Designing a minibinder for the DENND4B MABP domain

How do you grip a surface with so few side chains to hold? That was the problem posed by our site on the MABP domain of mouse DENN domain-containing protein 4B, a patch made mostly of loops rich in glycine and proline. Every structure and outcome here was predicted by computer, and none was checked by experiment.

The target sequence: AEPITDVAVIARALGEEVPQGYTCIQTSAGGHPLELSAGLLGGTQPVICYRRGRDKPPLVELGVLYEGKERPKLGFQVLDTTPYSHSANLAPPGPGHPRTYLMYRRAAEGAGLHALGITDLCLVLPSKGEGTPHTYCRLPRNLNPGMWGPAVYLCYKVGL

The starting binder, 79 residues long: GYVFEFPDDPNYKVDVDELVDATRKVLRYVREHGDAEMAKRAYAGVKAYYEYYKHKMSEEERRRVRELLEEIRRVIAEQ

This is the structural model for those sequences.
Amino acid sequence: AEPITDVAVIARALGEEVPQGYTCIQTSAGGHPLELSAGLLGGTQPVICYRRGRDKPPLVELGVLYEGKERPKLGFQVLDTTPYSHSANLAPPGPGHPRTYLMYRRAAEGAGLHALGITDLCLVLPSKGEGTPHTYCRLPRNLNPGMWGPAVYLCYKVGL
Amino acid sequence: GYVFEFPDDPNYKVDVDELVDATRKVLRYVREHGDAEMAKRAYAGVKAYYEYYKHKMSEEERRRVRELLEEIRRVIAEQ
Repeated sequence: AEPITDVAVIARALGEEVPQGYTCIQTSAGGHPLELSAGLLGGTQPVICYRRGRDKPPLVELGVLYEGKERPKLGFQVLDTTPYSHSANLAPPGPGHPRTYLMYRRAAEGAGLHALGITDLCLVLPSKGEGTPHTYCRLPRNLNPGMWGPAVYLCYKVGL
Repeated sequence: GYVFEFPDDPNYKVDVDELVDATRKVLRYVREHGDAEMAKRAYAGVKAYYEYYKHKMSEEERRRVRELLEEIRRVIAEQ
């Protein structure tokens, strides 16, 4: 499959549309609806979207940043705003949890056609019995670290 | 087990009104949809938050959070 070259977050509650060429993750790997910023608490309803292509270096690493807990590693870009310049915070509003952002690292310029890259993304809900799909890796950090709503984990697949 | 992350900022100011408000919205959802796991996570989370931040709470605020924990427990029992 084509590698993933771009990732974005959009805030559906703010009327943000899927960027051209992107696919949004609207259901978990098991087909359950997703609630990343727990819409039941009046959040922005963030949705993770991605684009595949061969026109630029692929993403090679993903991470989850909890604001105030650490700084991103060198080479990572923090996805803290949507394409429409609103907050890309994945965490619901309310007390007691850090703001939560995706971060990514892109393959080095000139890495060539044979560089390993991320080729697929999905989200899993442990509360619905979903585990990491075969051939995927799960990022260790919960995308919904607060007290409300289900835990959500991002999984990725690496390929050539 | 559940894993929670709390702010490490020493200047973080607890907001018990917001905690109660948010928790009660979740409990309303649980009663309407029968999602016992969401209530159990809320109990574990509020309890962890209380233990982590009770030193920053007044006696009245601590009492309010303990009452909230009992409220969550009652909702769990209803499921």

In this first lead, the binder's opening loop met target Lys69, helix 1 lay against target Pro95 and Trp148, and helix 2 reached the target loop around Met147. Each design was made from the current lead, the best so far.

1. Relative to the current lead, Glu5Met, Phe6Met, Thr23Val and Tyr49Arg made a poorer predicted binder. Binder Glu5 had formed a salt bridge with target Lys69, and binder Tyr49 had covered target Gly96 and Met147. No reliable pose emerged to show which swap mattered.

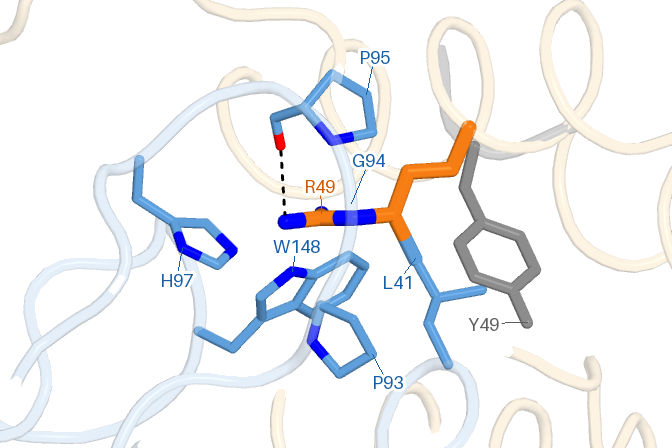
Tyr49Arg near target Pro95 and Trp148, old binder overlaid on the new pose, with the old side chain gray, the new orange and the target blue. Here and below, any dashes link polar atoms that lie close in one sampled model; the text counts only contacts that most of the models share.

2. Consider Phe4Leu, Asp8Gln, Leu19Tyr and Arg41Asn: predicted affinity was lowered. The swaps removed the binder's Asp8 charge, which had paired with target Lys69, and its Arg41 side chain, which had hydrogen-bonded to target backbone. The new placement was uncertain.

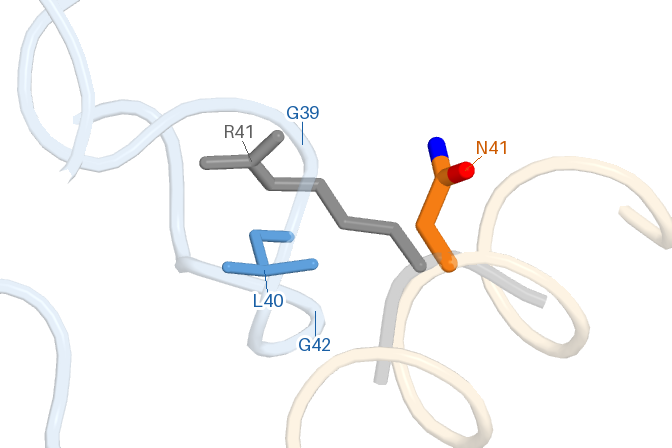
Arg41Asn near target Gly39 and Leu40, old binder overlaid on the new pose.

3. Modelled binding for Phe4Ser, Glu5Trp, Glu18Met and Leu19Tyr seemed weaker, so the starting design remained the lead. Binder Phe4 and Leu19 had both rested on target Met147. Disturbing that nonpolar contact may have hurt, but the pose was too doubtful to tell.

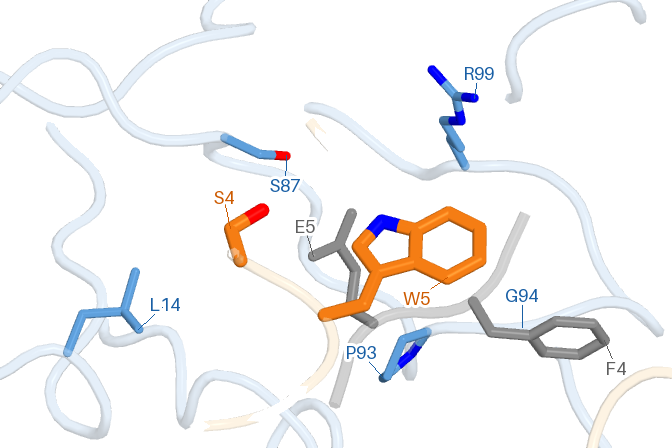
Glu5Trp and Phe4Ser near target Pro93 and Arg99, old binder overlaid on the new pose.

4. Gly45Tyr made a better predicted binder and became the current lead. The glycine in helix 2 had only grazed target Met147. Tyrosine lay against target Gly146 and Met147 and hydrogen-bonded to the backbone of Pro95 and His97. Bridging these target loops apparently outweighed some lost packing elsewhere.

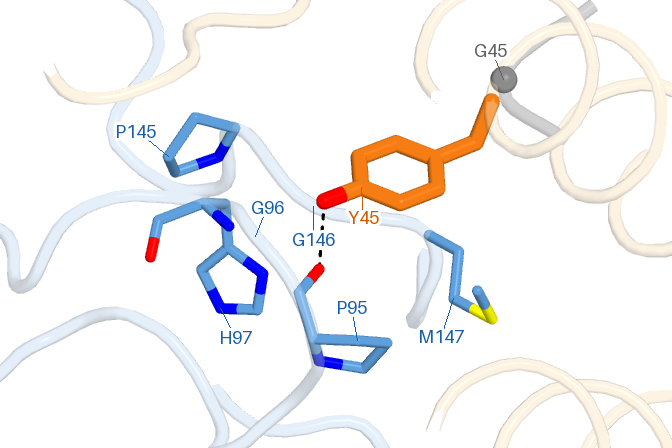
Gly45Tyr among target Pro95, His97, Gly146 and Met147.

5. Consider Pro7Asp, in the binder's opening loop: predicted affinity was raised, and the swap was kept. Packing against target His97 gave way to a backbone-to-backbone hydrogen bond with target Gly96, whose backbone binder Tyr12 now also bonded. Proline lacks a backbone NH, so the gain plausibly came from the main chain more than the charge.

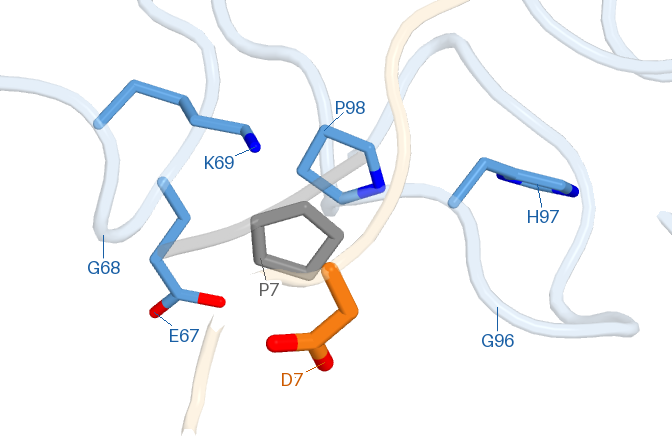
Pro7Asp beside target Gly96 and His97.

6. Computed binding for Tyr45Val seemed far weaker than for the current lead, with no dependable pose. Valine is short and has no hydroxyl, so it presumably could not span from target Met147 to the Pro95 backbone.

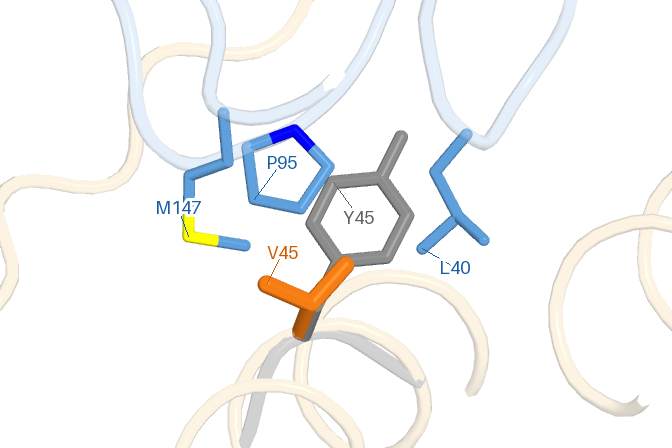
Tyr45Val near target Pro95 and Met147, old binder overlaid on the new pose.

7. Ala22Glu, Val26Ile and Tyr53Phe made a roughly equivalent predicted binder and were not kept. Binder Glu22 added a hydrogen bond to target Trp148. Isoleucine touched target Met147 and Trp148 as valine had, and binder position 53 still only brushed target Gly96.

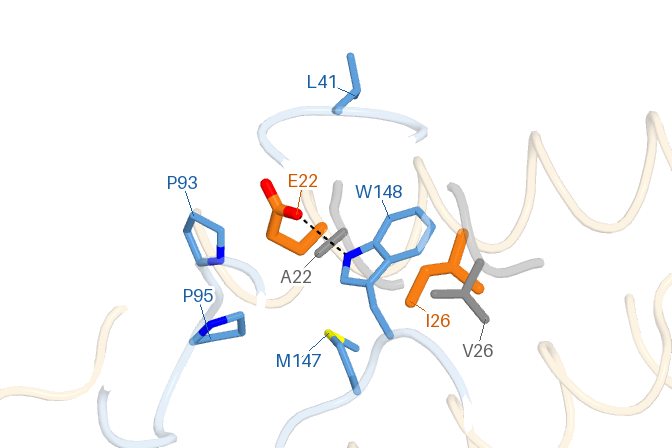
Ala22Glu and Val26Ile near target Pro95, Met147 and Trp148.

8. Consider Met38Leu, in helix 2: expected affinity was lowered. Methionine had lain against target Trp148 and Gly149, whereas leucine scarcely reached that loop. The longer, unbranched chain probably fitted better. Binder Tyr12 also lost its hold on target Gly96.

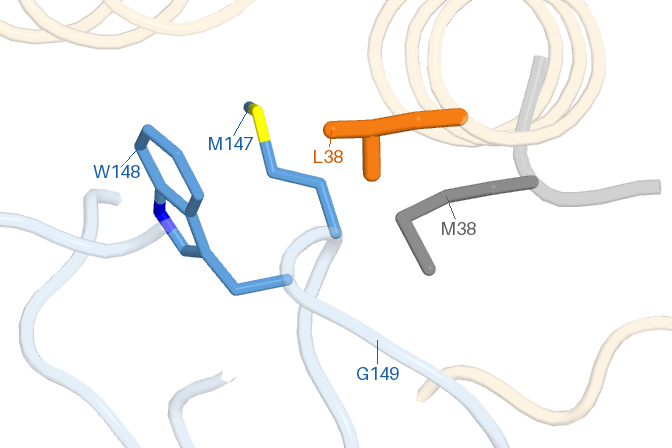
Met38Leu beside target Met147, Trp148 and Gly149.

9. Predicted binding for Thr23Asn, in helix 1, seemed far weaker. Yet asparagine packed against target Met147, which threonine had hardly touched. A polar amide may be costly against that greasy side chain, but the contacts did not explain so large a drop.

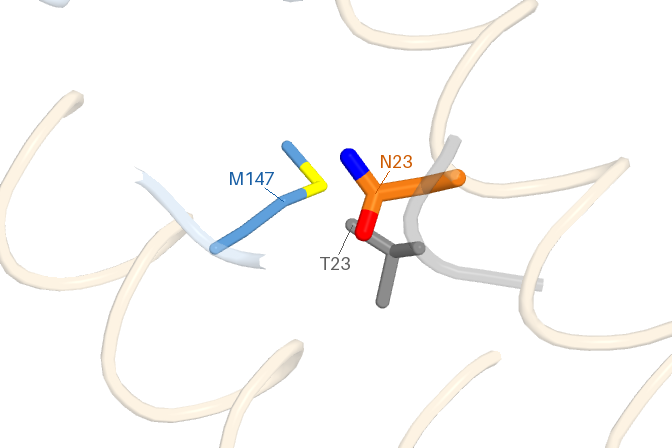
Thr23Asn beside target Met147.

10. Thr23Trp, Tyr45Trp and Tyr49Met made a far poorer predicted binder that could not be placed reliably. Binder Tyr45 had bonded to the backbone of target Pro95, and binder Tyr49 had covered target Pro95 and Gly96. The tryptophans may have crowded the interface, though no swap was tested alone.

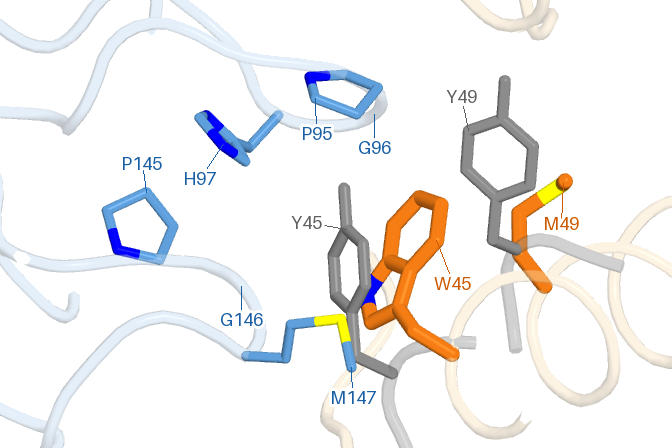
Tyr45Trp and Tyr49Met near target Pro95, Gly96 and Met147.

11. Consider Arg41Tyr, in helix 2: modelled affinity was sharply lowered. Arginine had hydrogen-bonded to the backbone of target Asn144, Gly146 and Gly149, while tyrosine made no lasting contact. A guanidinium group can donate to several carbonyls at once, which a hydroxyl presumably could not replace.

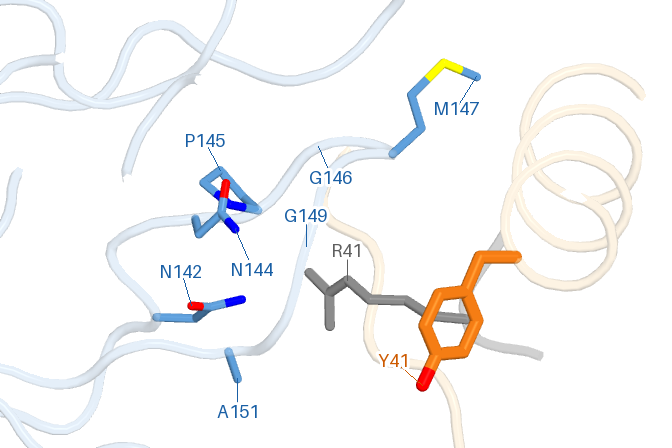
Arg41Tyr near target Asn144, Gly146 and Gly149.

12. Predicted binding for Arg41Ser seemed far weaker, and no trustworthy pose remained. Serine can donate a hydrogen bond, but was probably too short to reach the target backbone that arginine had held.

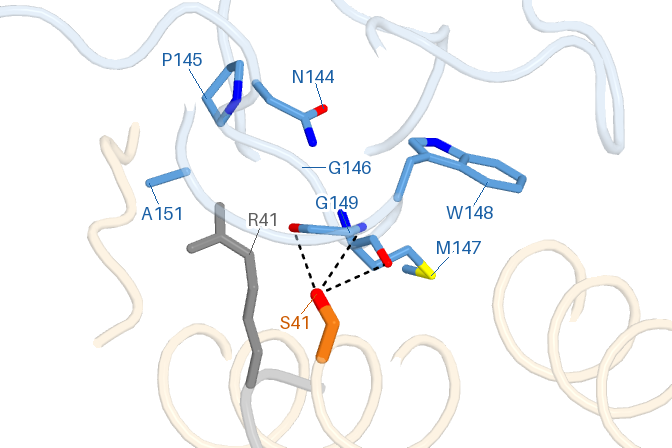
Arg41Ser near target Asn144, Gly146 and Gly149.

13. Asp7Tyr, Tyr12Leu and Val46Leu made a far poorer predicted binder, of uncertain pose. Binder Asp7 and Tyr12 had both bonded to target Gly96, while binder Val46 had skimmed target Met147. Losing the Tyr12 hydroxyl was one possible cause.

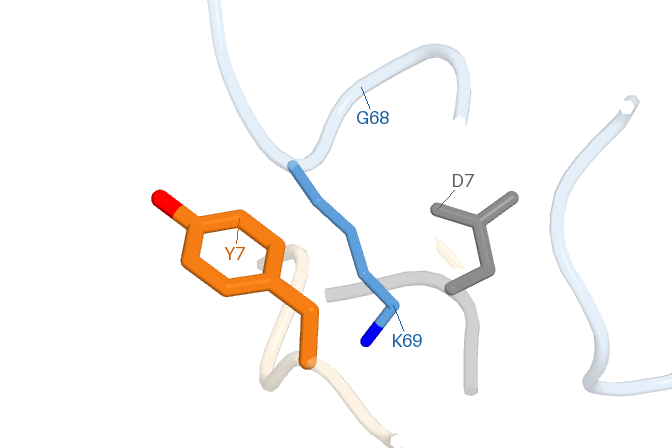
Asp7Tyr near target Gly68 and Lys69, old binder overlaid on the new pose.

14. Consider Tyr12Asn, Met38Leu, Arg41Thr and Tyr53Thr: computed affinity was greatly lowered, and the pose was unresolved. The replaced side chains had engaged target Gly96 and the loop around Trp148. The result fitted the earlier single swaps at binder positions 38 and 41, without singling out either.

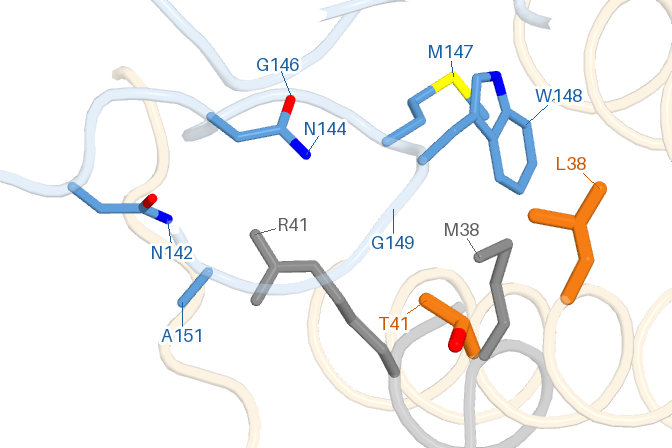
Arg41Thr and Met38Leu near target Gly146, Trp148 and Gly149.

15. Modelled binding for Glu5Asp, Ala22Tyr, Tyr29His and Arg41Lys seemed weaker. The binder shifted: its Asp5 bonded to target Asn142 and Gly146, but its Phe6 and Asp8 lost their bonds to target Lys69. Binder Lys41 rested on target Leu40 without arginine's backbone bonds, hinting that charge alone was not enough.

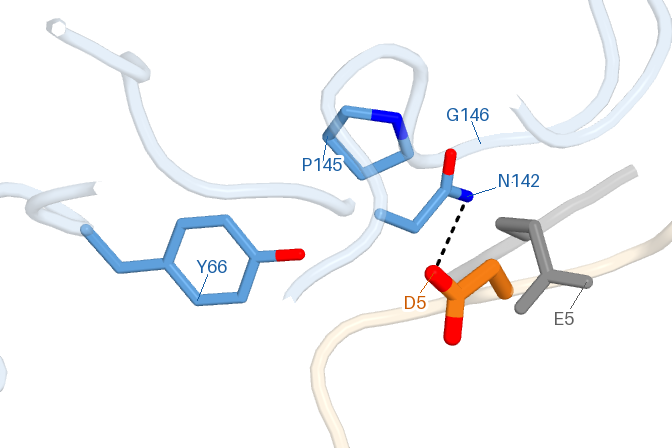
Glu5Asp near target Asn142 and Gly146, old binder overlaid on the new pose.

16. Tyr2Phe, Val3Gly and Val26Ile made a better predicted binder, replacing the lead from design 5. Binder positions 2 and 3, previously loose, now formed backbone hydrogen bonds with target Asn142, while binder Ile26 kept valine's contacts. Glycine's flexibility may have let the loop settle, but the credit belonged to the group.

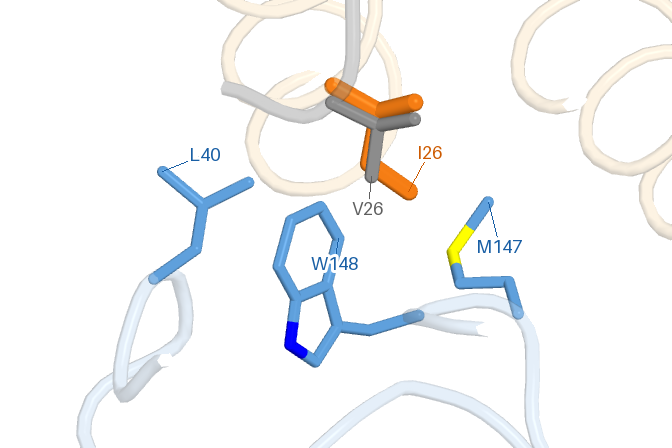
Val26Ile near target Leu40, Met147 and Trp148.

17. Consider Ala22Glu alone: predicted affinity was neither clearly raised nor lowered, and the lead stood. Glutamate again bonded to target Trp148, but other contacts went, including binder Tyr12's bond to target Gly96. The gains and losses perhaps cancelled.

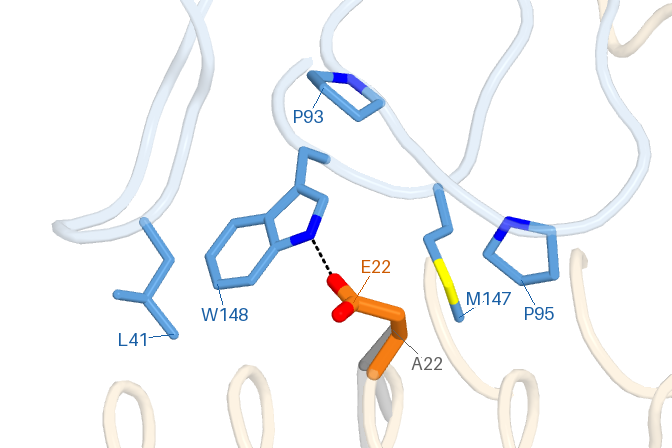
Ala22Glu near target Pro95 and Trp148.

18. Expected binding for Tyr49Gln, in helix 2, seemed far weaker, with no convincing pose. The ring had lain over target Pro95 and Gly96. Aromatic faces suit proline rings and exposed glycine backbone, and flexible, polar glutamine likely offered no such surface.

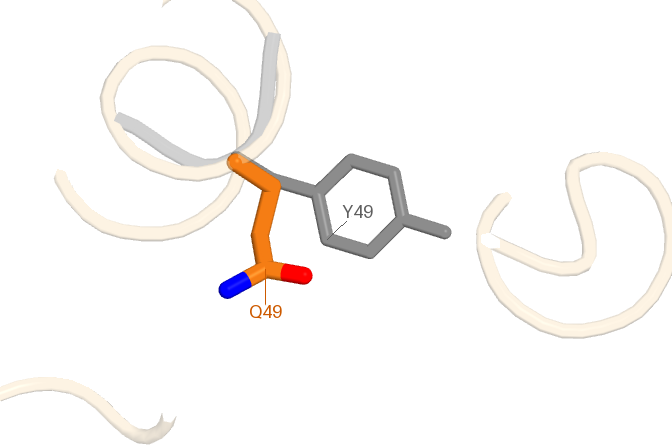
Tyr49Gln, old binder overlaid on the new pose, with no target residue near enough to draw.

19. Asp7Thr, Ala22Glu, Tyr53Phe and Ala77Glu made a far better predicted binder, and all were kept. Binder Thr7 preserved the backbone bond to target Gly96, and binder Phe53 packed against that glycine where tyrosine had hydrogen-bonded. Binder Glu22 stayed on target Pro95, and Glu77, in helix 3, had no stable contact. Binder Arg41 even lost its bond to target Gly146, so the contacts left the large gain unexplained.

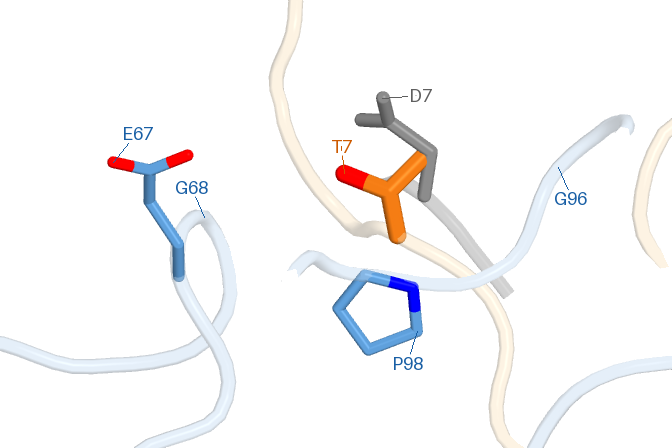
Asp7Thr near target Gly68, Gly96 and Pro98.

Design 19 was the overall best, with a confidently modelled interface and far better predicted binding than the start. It carried Tyr2Phe, Val3Gly, Pro7Thr, Ala22Glu, Val26Ile, Gly45Tyr, Tyr53Phe and Ala77Glu.

Its sequence: GFGFEFTDDPNYKVDVDELVDETRKILRYVREHGDAEMAKRAYAYVKAYYEYFKHKMSEEERRRVRELLEEIRRVIEEQ

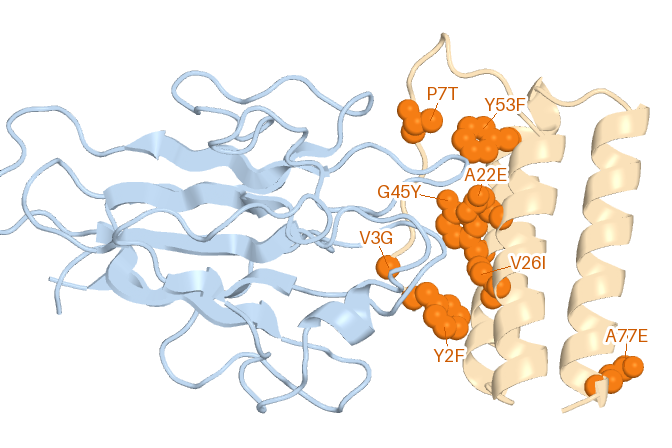
The final complex, target pale blue and binder pale orange, with side chains changed from the start as orange spheres.

So what did this target want? The predictions favored hydrogen bonds to its loop backbone and aromatic rings against its prolines and glycines. On the binder, that meant Tyr45 bridging the loops, Tyr49 over target Pro95 and Gly96, and a residue with a backbone NH at position 7. Binder Met38 and Ile26 supplied nonpolar contact with target Trp148. The best design also used Gly3 against target Asn142, acidic Glu5 and Asp8 against target Lys69, and Tyr12 and Phe53 against target Gly96, though none of those was tested alone.

The predictions argued against a small side chain at binder position 45, glutamine at 49, leucine at 38 and asparagine at 23. They also favored keeping binder Arg41: although it was not among the final design's firm contacts, every design that replaced it fared worse.